# Designing a minibinder for spermine synthase

The target is spermine synthase.

Target sequence: MQAVHLGGGAFTLARYVAATRPRSTQQVVERDAALVSLVRRELPLDPKARIRVRSVDAREGLAKVPDGWAGLVVADVFSGARTPAHLTSAEFLDDVRRALAPGGVYAANLADGPPLTHLRGQIATAAARFAELALIADPAMLRGKRFGNAVLVASDAPLPLAELTRRAASDPHPGRVQHGRELVDFTGGAAP

Starting binder sequence: MEEYSELLFSKVSLADIIEAILEIIFPDDKSSSSEEERKRAKENLKKLVFKEFKIYKKYRKLQ

Predicted starting complex, target first:
């Protein structure tokens, strides 16, 4: 399985994927070379893990991914940082689609607060480009009651909605999964 | 402290979502993993998040 991580801090998700899927090949794109150097010194990567780290801008790193190479593209920003504007555009998602294999999945960890303008915009942009979407978040965030993180999942293939719902419900902090008409209504029903 | 809890929740939730997706899309990669191996990997994930938090604190001091 091939994965691209846009952002990723201490490469934590990539390390988890490698531990559970030893045959995976992964690229981590993190523009902050000083952070990468610190992470590699403090938490050396397992030399057997097929994780390549590139210290370039996420758009540049994504552009170098071959067409159809990735089964998974993940956008996950450094804690406390905003998602850069150039990683929220239509052009960015077009390039994500190019890099994805058929049936491949895009997942984005998106921070937002009331009235959720950024989140609604991102869902709308993704809906124009992917056949299937799911949004996983705390119900209070979705009702516009608090700041939080939502995970947007997008693909041209069917998503494992039953499994996503089951895992979200059994999490110690249960999340809600929105998809289909409910998700469309969330983005198009009322402007903030 | 609350920064650590937020990071932990965010990373663990994202990992759970990704694992659910990968179990369906790439099931062959998981055929060699036992439930015990996956549970151990999840426990290690939480340890990695703590280490990541400490690295972030150190990094912010260098800024």
């Amino acid at each position: 399985m091939q994965a691209v991580h846009l952002g990723g801090g201490a490469f934590t998700l990539a390390r988890y994927v490698a531990a559970t899927r030893p045959r995976s090949t992964q690229q981590v794109v993190e523009r902050d070379a000083a952070l990468v150097s610190l992470v590699r010194r403090e938490l050396p990567l397992d030399p057997k893990a097929r994780i390549r780290v590139r210290s370039v801008d996420a758009r540049e790193g994504l552009a170098k991914v071959p067409d159809g190479w990735a089964g998974l593209v993940v956008a996950d920003v450094f804690s406390g940082a905003r998602t850069p504007a150039h990683l929220t555009s239509a052009e960015f998602l077009d390039d994500v689609r190019r890099a994805l294999a058929p049936g491949g999945v895009y997942a984005a960890n998106l921070a937002d607060g009331p009235p959720l303008t950024h989140l609604r915009g991102q869902i709308a942009t993704a809906a124009a480009r992917f056949a299937e979407l799911a949004l996983i978040a705390d119900p209070a965030m979705l009702r516009g009651k608090r700041f939080g993180n939502a995970v947007l999942v997008a693909s041209d293939a069917p998503l494992p909605l039953a499994e996503l719902t089951r895992r979200a419900a059994s999490d110690p902090h249960p999340g809600r999964v929105q998809h289909g008409r409910e998700l469309v209504d969330f983005t198009g029903g009322a402007a903030p | 402290m609350e920064e650590y809890s937020e990071l932990l929740f965010s990373k663990v939730s994202l990992a759970d979502i990704i694992e659910a997706i990968l179990e369906i899309i790439f099931p062959d990669d998981k055929s060699s993993s036992s439930e015990e191996e996956r549970k151990r990997a999840k426990e290690n994930l939480k340890k990695l998040v703590f280490k990541e938090f400490k690295i972030y604190k150190k990094y912010r001091k260098l800024q």

Every structure described here, and every gain, loss or absence of change, is a computational estimate rather than a measurement.

## The first helix and the loop

What does A15L do in the binder's first helix? Predicted affinity is lower, so the starting design remains the parent sequence, the one on which new substitutions are made. A15 rests against the target's Y16, and leucine meets the same ring without finding another partner. Elsewhere, the binder's E19 gains contact with Y16 and its D29 forms a salt bridge to the target's R23, while its K30 leaves the target's R21. One plausible reading is that the space beside Y16 suits a small side chain.

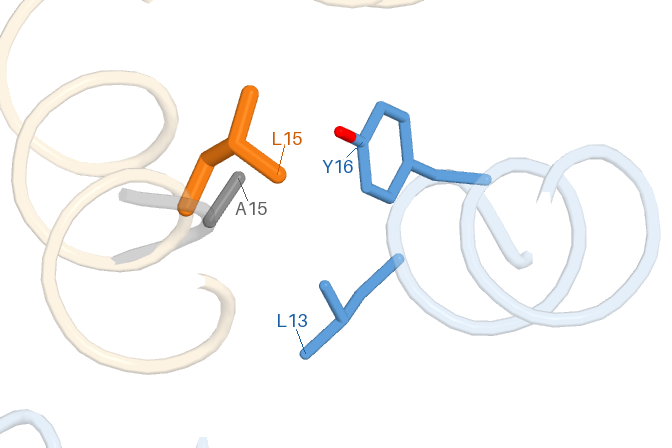
A15L beside the target's L13 and Y16, with the old side chain in gray, the new one in orange and target residues in blue. The close-ups each come from a single predicted structure, whose polar contacts are dashed; the discussion ignores those that don't recur across predictions.

How does K30S, in the loop between the binder's helices, fare? The predicted effect is neutral, and the parent sequence stays. Both lysine and serine lie against the target's R21, which suggests that this contact needs neither a long side chain nor a positive charge.

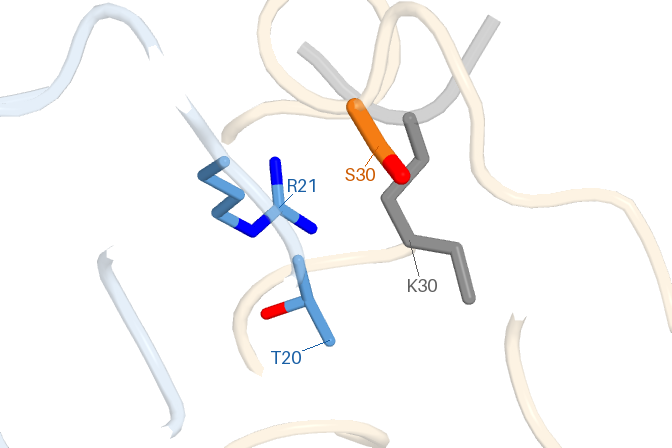
K30S with the target's T20 and R21.

## Both helices and their connection

What happens with S13R/Y56L, one substitution in each helix? The pair is predicted to boost binding, and this design becomes the parent sequence. Where S13 only grazes the target's D171, arginine forms salt bridges with the target's D138 and D171 and a hydrogen bond to the backbone of its H173. A long, positive side chain is a natural match for this acidic patch.

In the second helix, Y56 contacts the target's G9 and F78, whereas leucine settles against the target's hydrophobic L35. Either substitution could help, and because they arrive together, neither can take the credit alone.

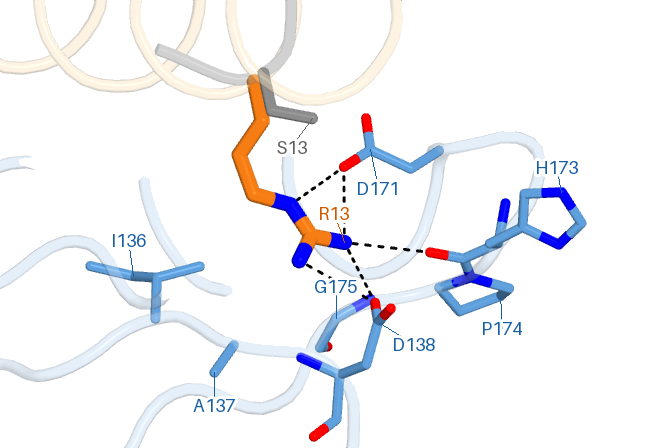
S13R among target residues including D138, D171 and H173.

What about F26S, where the first helix gives way to the loop? Predicted affinity is higher, so F26S joins S13R/Y56L in the parent sequence. Phenylalanine sits against the target's M1 and G71. Serine keeps M1, gives up G71 and engages the target's R21, including through a backbone hydrogen bond that the starting design also has.

Contacts shift along the helix too. The binder's E19 reaches the target's Y16, its A20 trades the target's R167 for L164, and its I21 meets the target's L72, although its R13 loses the bridge to D171. The smaller residue may let the helix seat more comfortably.

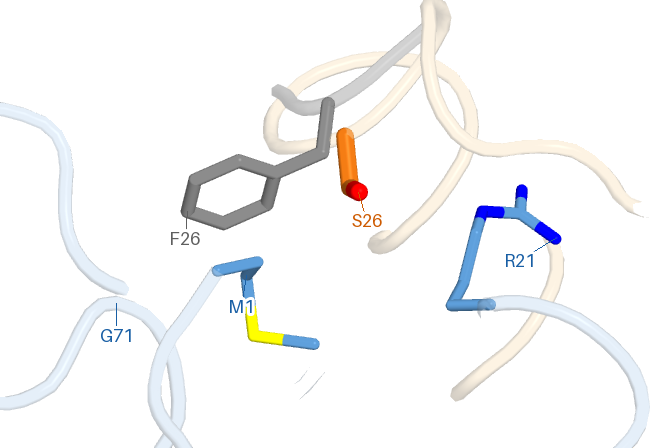
F26S near the target's M1, R21 and G71.

Does S33K, farther along the loop, matter? Predicted affinity is about the same, and the substitution is not kept. Neither serine nor lysine makes lasting contact with the target. The bridge from the binder's R13 to the target's D171 returns, with no evident benefit.

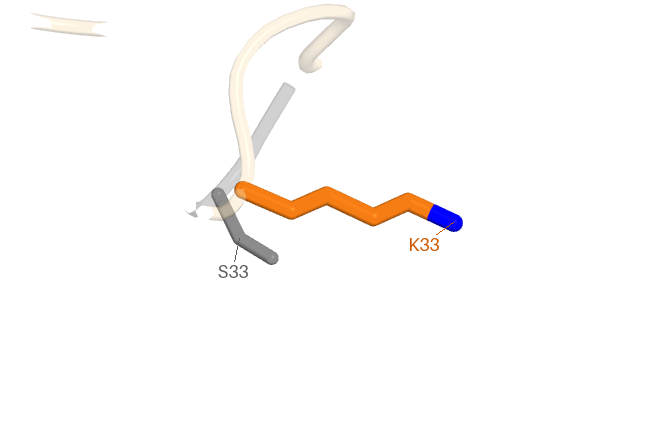
S33K, with no target residue close enough to be drawn.

What if a first-helix substitution accompanies it, giving E23N/S33K? The predicted effect is again neutral, leaving the parent sequence as it is. E23 forms a salt bridge with the target's R167 but also sits near the target's negatively charged E163. Asparagine replaces both interactions with hydrogen bonds to the target's R21 and E163, while K33 remains out of steady contact. Losing an attraction and a repulsion together may roughly balance out.

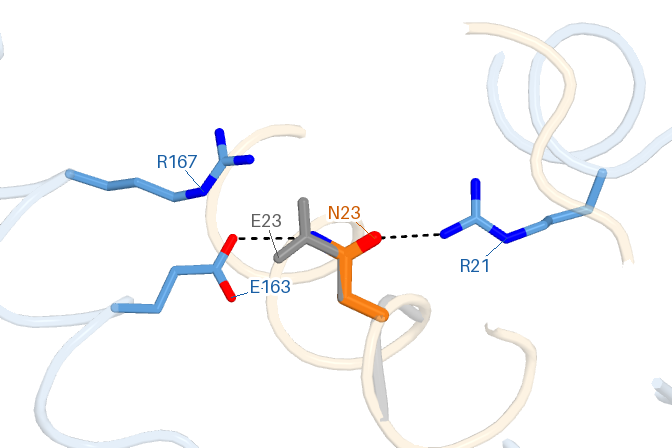
E23N with the target's R21, E163 and R167.

## The edges of the helical contact surfaces

How does the second helix respond to Y59H? Predicted binding is essentially unchanged, so tyrosine stays. Y59 donates a hydrogen bond to the target's D32 and lies against that residue and its neighbors A34, L35 and L38. Histidine keeps the hydrogen bond and the contacts with A34 and L35, so a smaller polar ring seems able to do much the same job.

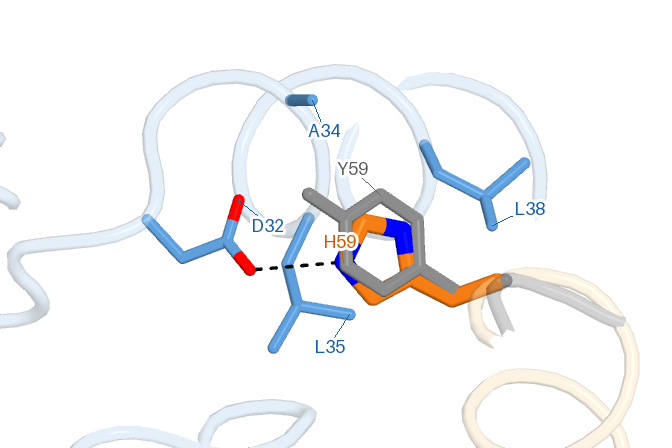
Y59H beside the target's D32, A34, L35 and L38.

What does I25V do at the end of the first helix? It leaves predicted affinity about level and is not carried forward. Isoleucine rests on the target's M1 and G71, while the shorter valine only brushes them, along with the target's G103 and V105. The binder's L22 also loses M1. Close packing at this edge appears to contribute little.

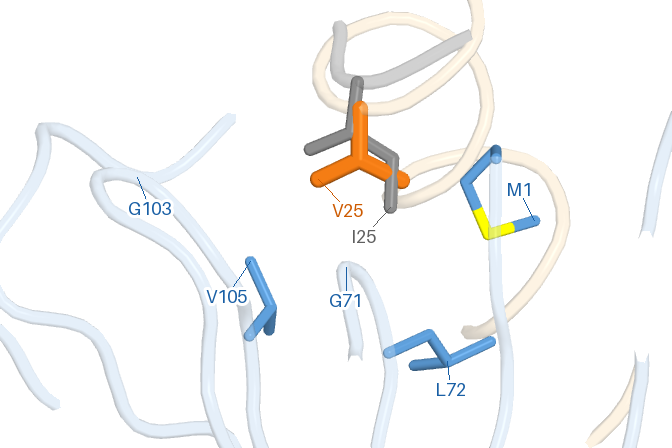
I25V with the target's M1, G71, L72, G103 and V105.

And F9N, toward the other end of that helix? There is no appreciable predicted effect, and the parent sequence holds. The phenylalanine ring leans on the target's H173, which asparagine scarcely reaches. Meanwhile, the binder's R13 gains contacts with the target's A137 and V151, and its L14 with the target's N109. The ring may be dispensable, or these gains may offset its loss.

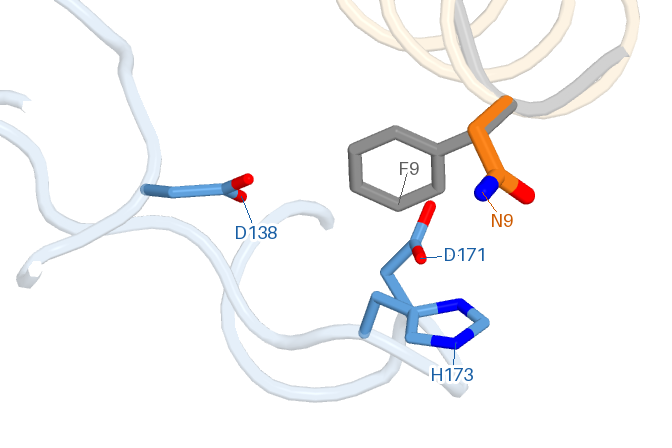
F9N near the target's D138, D171 and H173.

What comes of E23L/I25W, both in the first helix's closing turn? Predicted affinity is far lower, and the design is set aside. Leucine gives up the salt bridge to the target's R167 and makes only glancing contact with that charged neighborhood. Tryptophan moves off the target's M1 and G71 and onto G103. Farther away, the binder's S10 loses its hydrogen bond to the target's N109, and its R13 loses the bridge to the target's D138.

Since E23N also removes the R167 bridge and is tolerated, that loss alone is an unlikely explanation. The bulky tryptophan may displace the helix, or leucine may suit its polar surroundings poorly, but this design cannot separate the two.

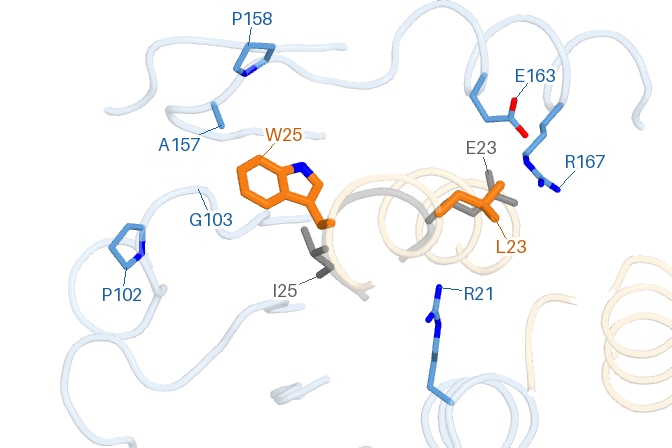
E23L and I25W with target residues including R21, G103, E163 and R167.

## The hydrophobic faces of the helices

What happens when F9N/I18V alters both the edge and the middle of the first helix's contact surface? Predicted affinity hardly moves, and neither substitution is kept. N9 again only skims the target's H173. I18 contacts the target's L13 and V74, and valine retains just L13. The binder's L14 picks up V74, so a neighbor may be covering for the shorter side chain.

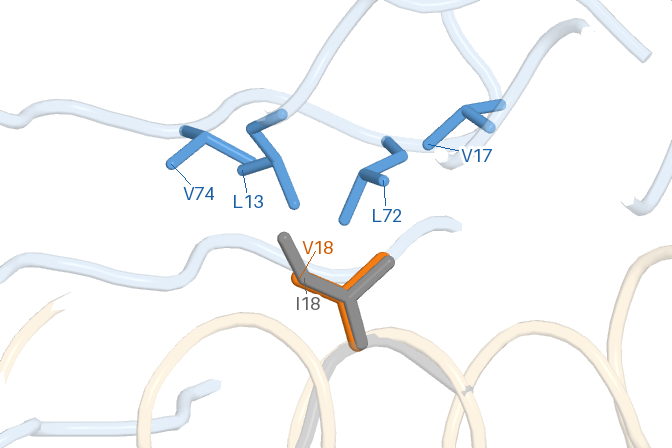
I18V among the target's L13, V17, L72 and V74.

How does I18P/E52V, with a substitution in each helix, compare? The predicted effect is strongly negative, so the parent sequence stays. Proline leaves the target's L13 and V74 for its M1, V17 and R21. In the second helix, valine keeps E52's contact with the target's A10 but loses G9 and the hydrogen bond to T12. The binder's I17 also comes away from the target's I136 and L164.

Proline lacks the backbone hydrogen that a helix uses for bonding, so distortion of the first helix is a reasonable inference. The lost polar contact at position 52 could also contribute.

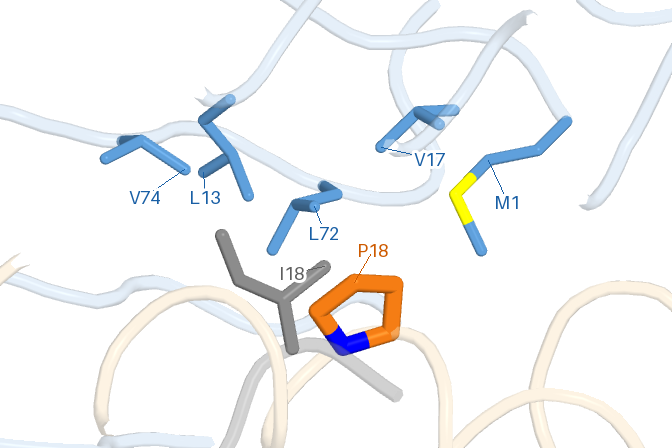
I18P with the target's M1, L13, V17, L72 and V74.

What about L22A/L56P, which replaces a leucine in each helix? This design is predicted to diminish binding greatly and is dropped. L22 lies against the target's M1, V17 and R21. Alanine keeps M1 and R21, adding a backbone hydrogen bond to the latter, but no longer reaches V17. P56 loses the target's L35 and finds no stable replacement. Thinner hydrophobic packing and a proline-disturbed second helix are both plausible causes, and neither is tested alone.

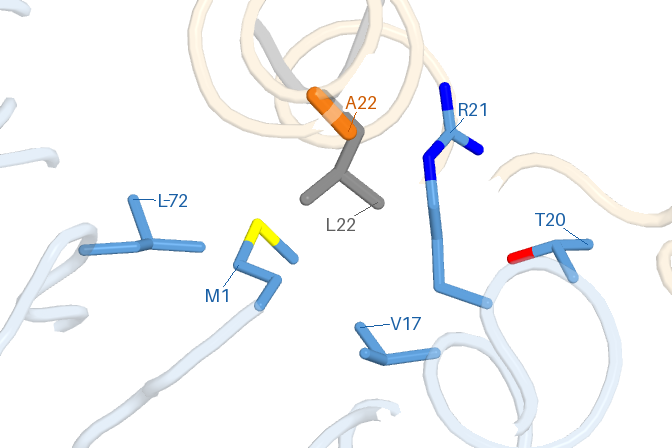
L22A beside the target's M1, V17, T20, R21 and L72.

Does I17V, in the middle of the first helix, change anything? Predicted affinity is similar, and isoleucine is retained. Both side chains contact the target's I136, V151 and L164, and the binder's R13 now touches I136 and V151 as well. This hydrophobic patch seems to accept a slightly smaller branched residue.

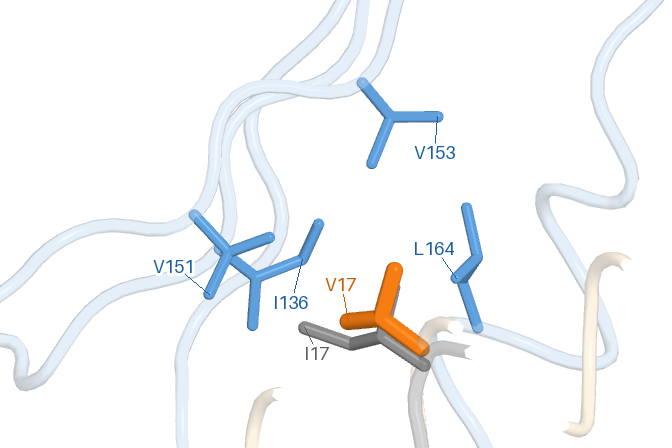
I17V among the target's I136, V151, V153 and L164.

What if the second helix changes as well, in I17V/L45F? The predicted effect remains neutral, and the parent sequence is unchanged. V17 keeps the same partners as isoleucine. L45 touches the target's Y16, and phenylalanine extends that contact to the target's T12. Elsewhere, the binder's R13 loses its bridge to the target's D138 while gaining I136 and A137, and the binder's I18 loses the target's V74. The larger ring appears to fit without offering a net advantage.

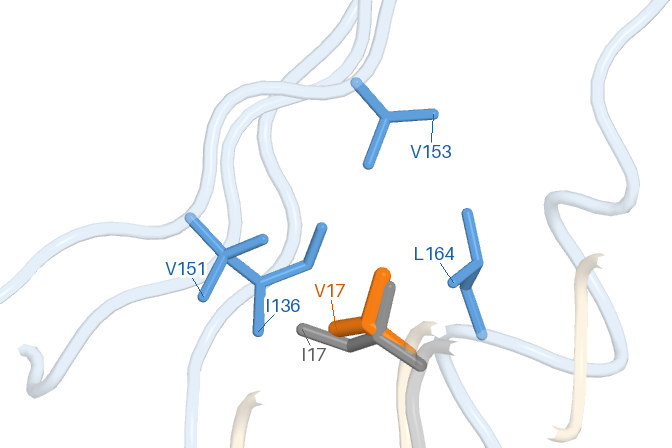
I17V, from the I17V/L45F design, with the target's I136, V151, V153 and L164.

How does the first helix take L14Y? Predicted binding stays about the same, so leucine remains. L14 contacts the target's L13, D76 and V151. Tyrosine keeps these, adds the target's V74, A107, A108 and N109, and forms hydrogen bonds to the target backbone at A75, A107, A108 and N109. However, the binder's S10 loses its hydrogen bond to N109, and its I21 loses the target's L72. Those losses, or the cost of burying a hydroxyl group, may cancel the gains.

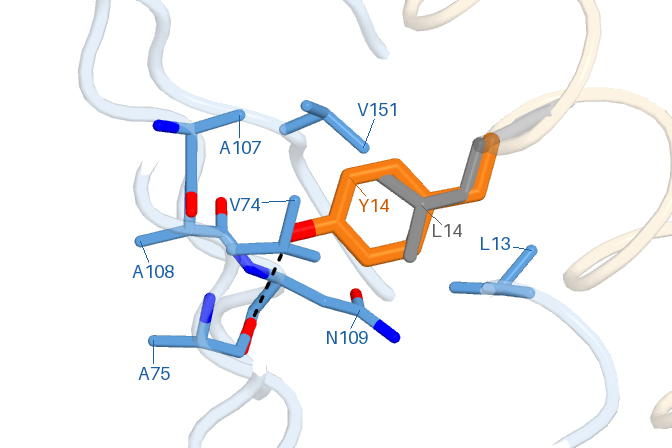
L14Y with the target's L13, V74, A75, A107, A108, N109 and V151.

## The whole interface

The best design is S13R/F26S/Y56L, whose predicted affinity is far higher than that of the starting design and whose interface is modelled with confidence.

Final binder sequence: MEEYSELLFSKVRLADIIEAILEIISPDDKSSSSEEERKRAKENLKKLVFKEFKILKKYRKLQ

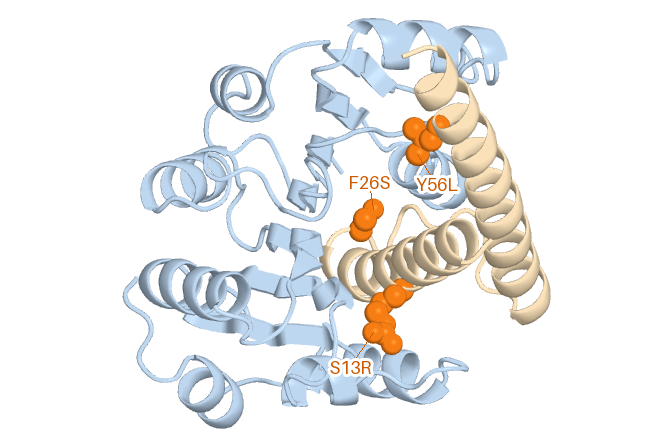
The final complex, with the target in pale blue, the binder in pale orange and the side chains that differ from the start as orange spheres.

The predictions favor a first helix with a hydrophobic face, where binder positions 14, 17, 18, 21 and 22 cover the target's L13, V17, L72, V74, I136 and V151. Valine at 17 or 18 and tyrosine at 14 are tolerated without improving matters. At binder position 15, beside the target's Y16, alanine is preferred to leucine.

Around that core, they favor a small serine at binder position 26 and the combination of arginine at 13, facing the target's acidic D138 region, with leucine at 56, against the target's L35. The best design also keeps hydrogen bonds from its E52 and Y59 to the target's T12 and D32, with histidine an acceptable alternative at 59. Binder positions 9, 30 and 33 appear forgiving of the substitutions tried.

The predictions argue against proline inside either helix and against pairing leucine at 23 with a bulky tryptophan at 25, although each warning comes from designs with two substitutions. Overall, they favor unbroken helices with moderately sized hydrophobic side chains at the center and complementary polar groups at the edges.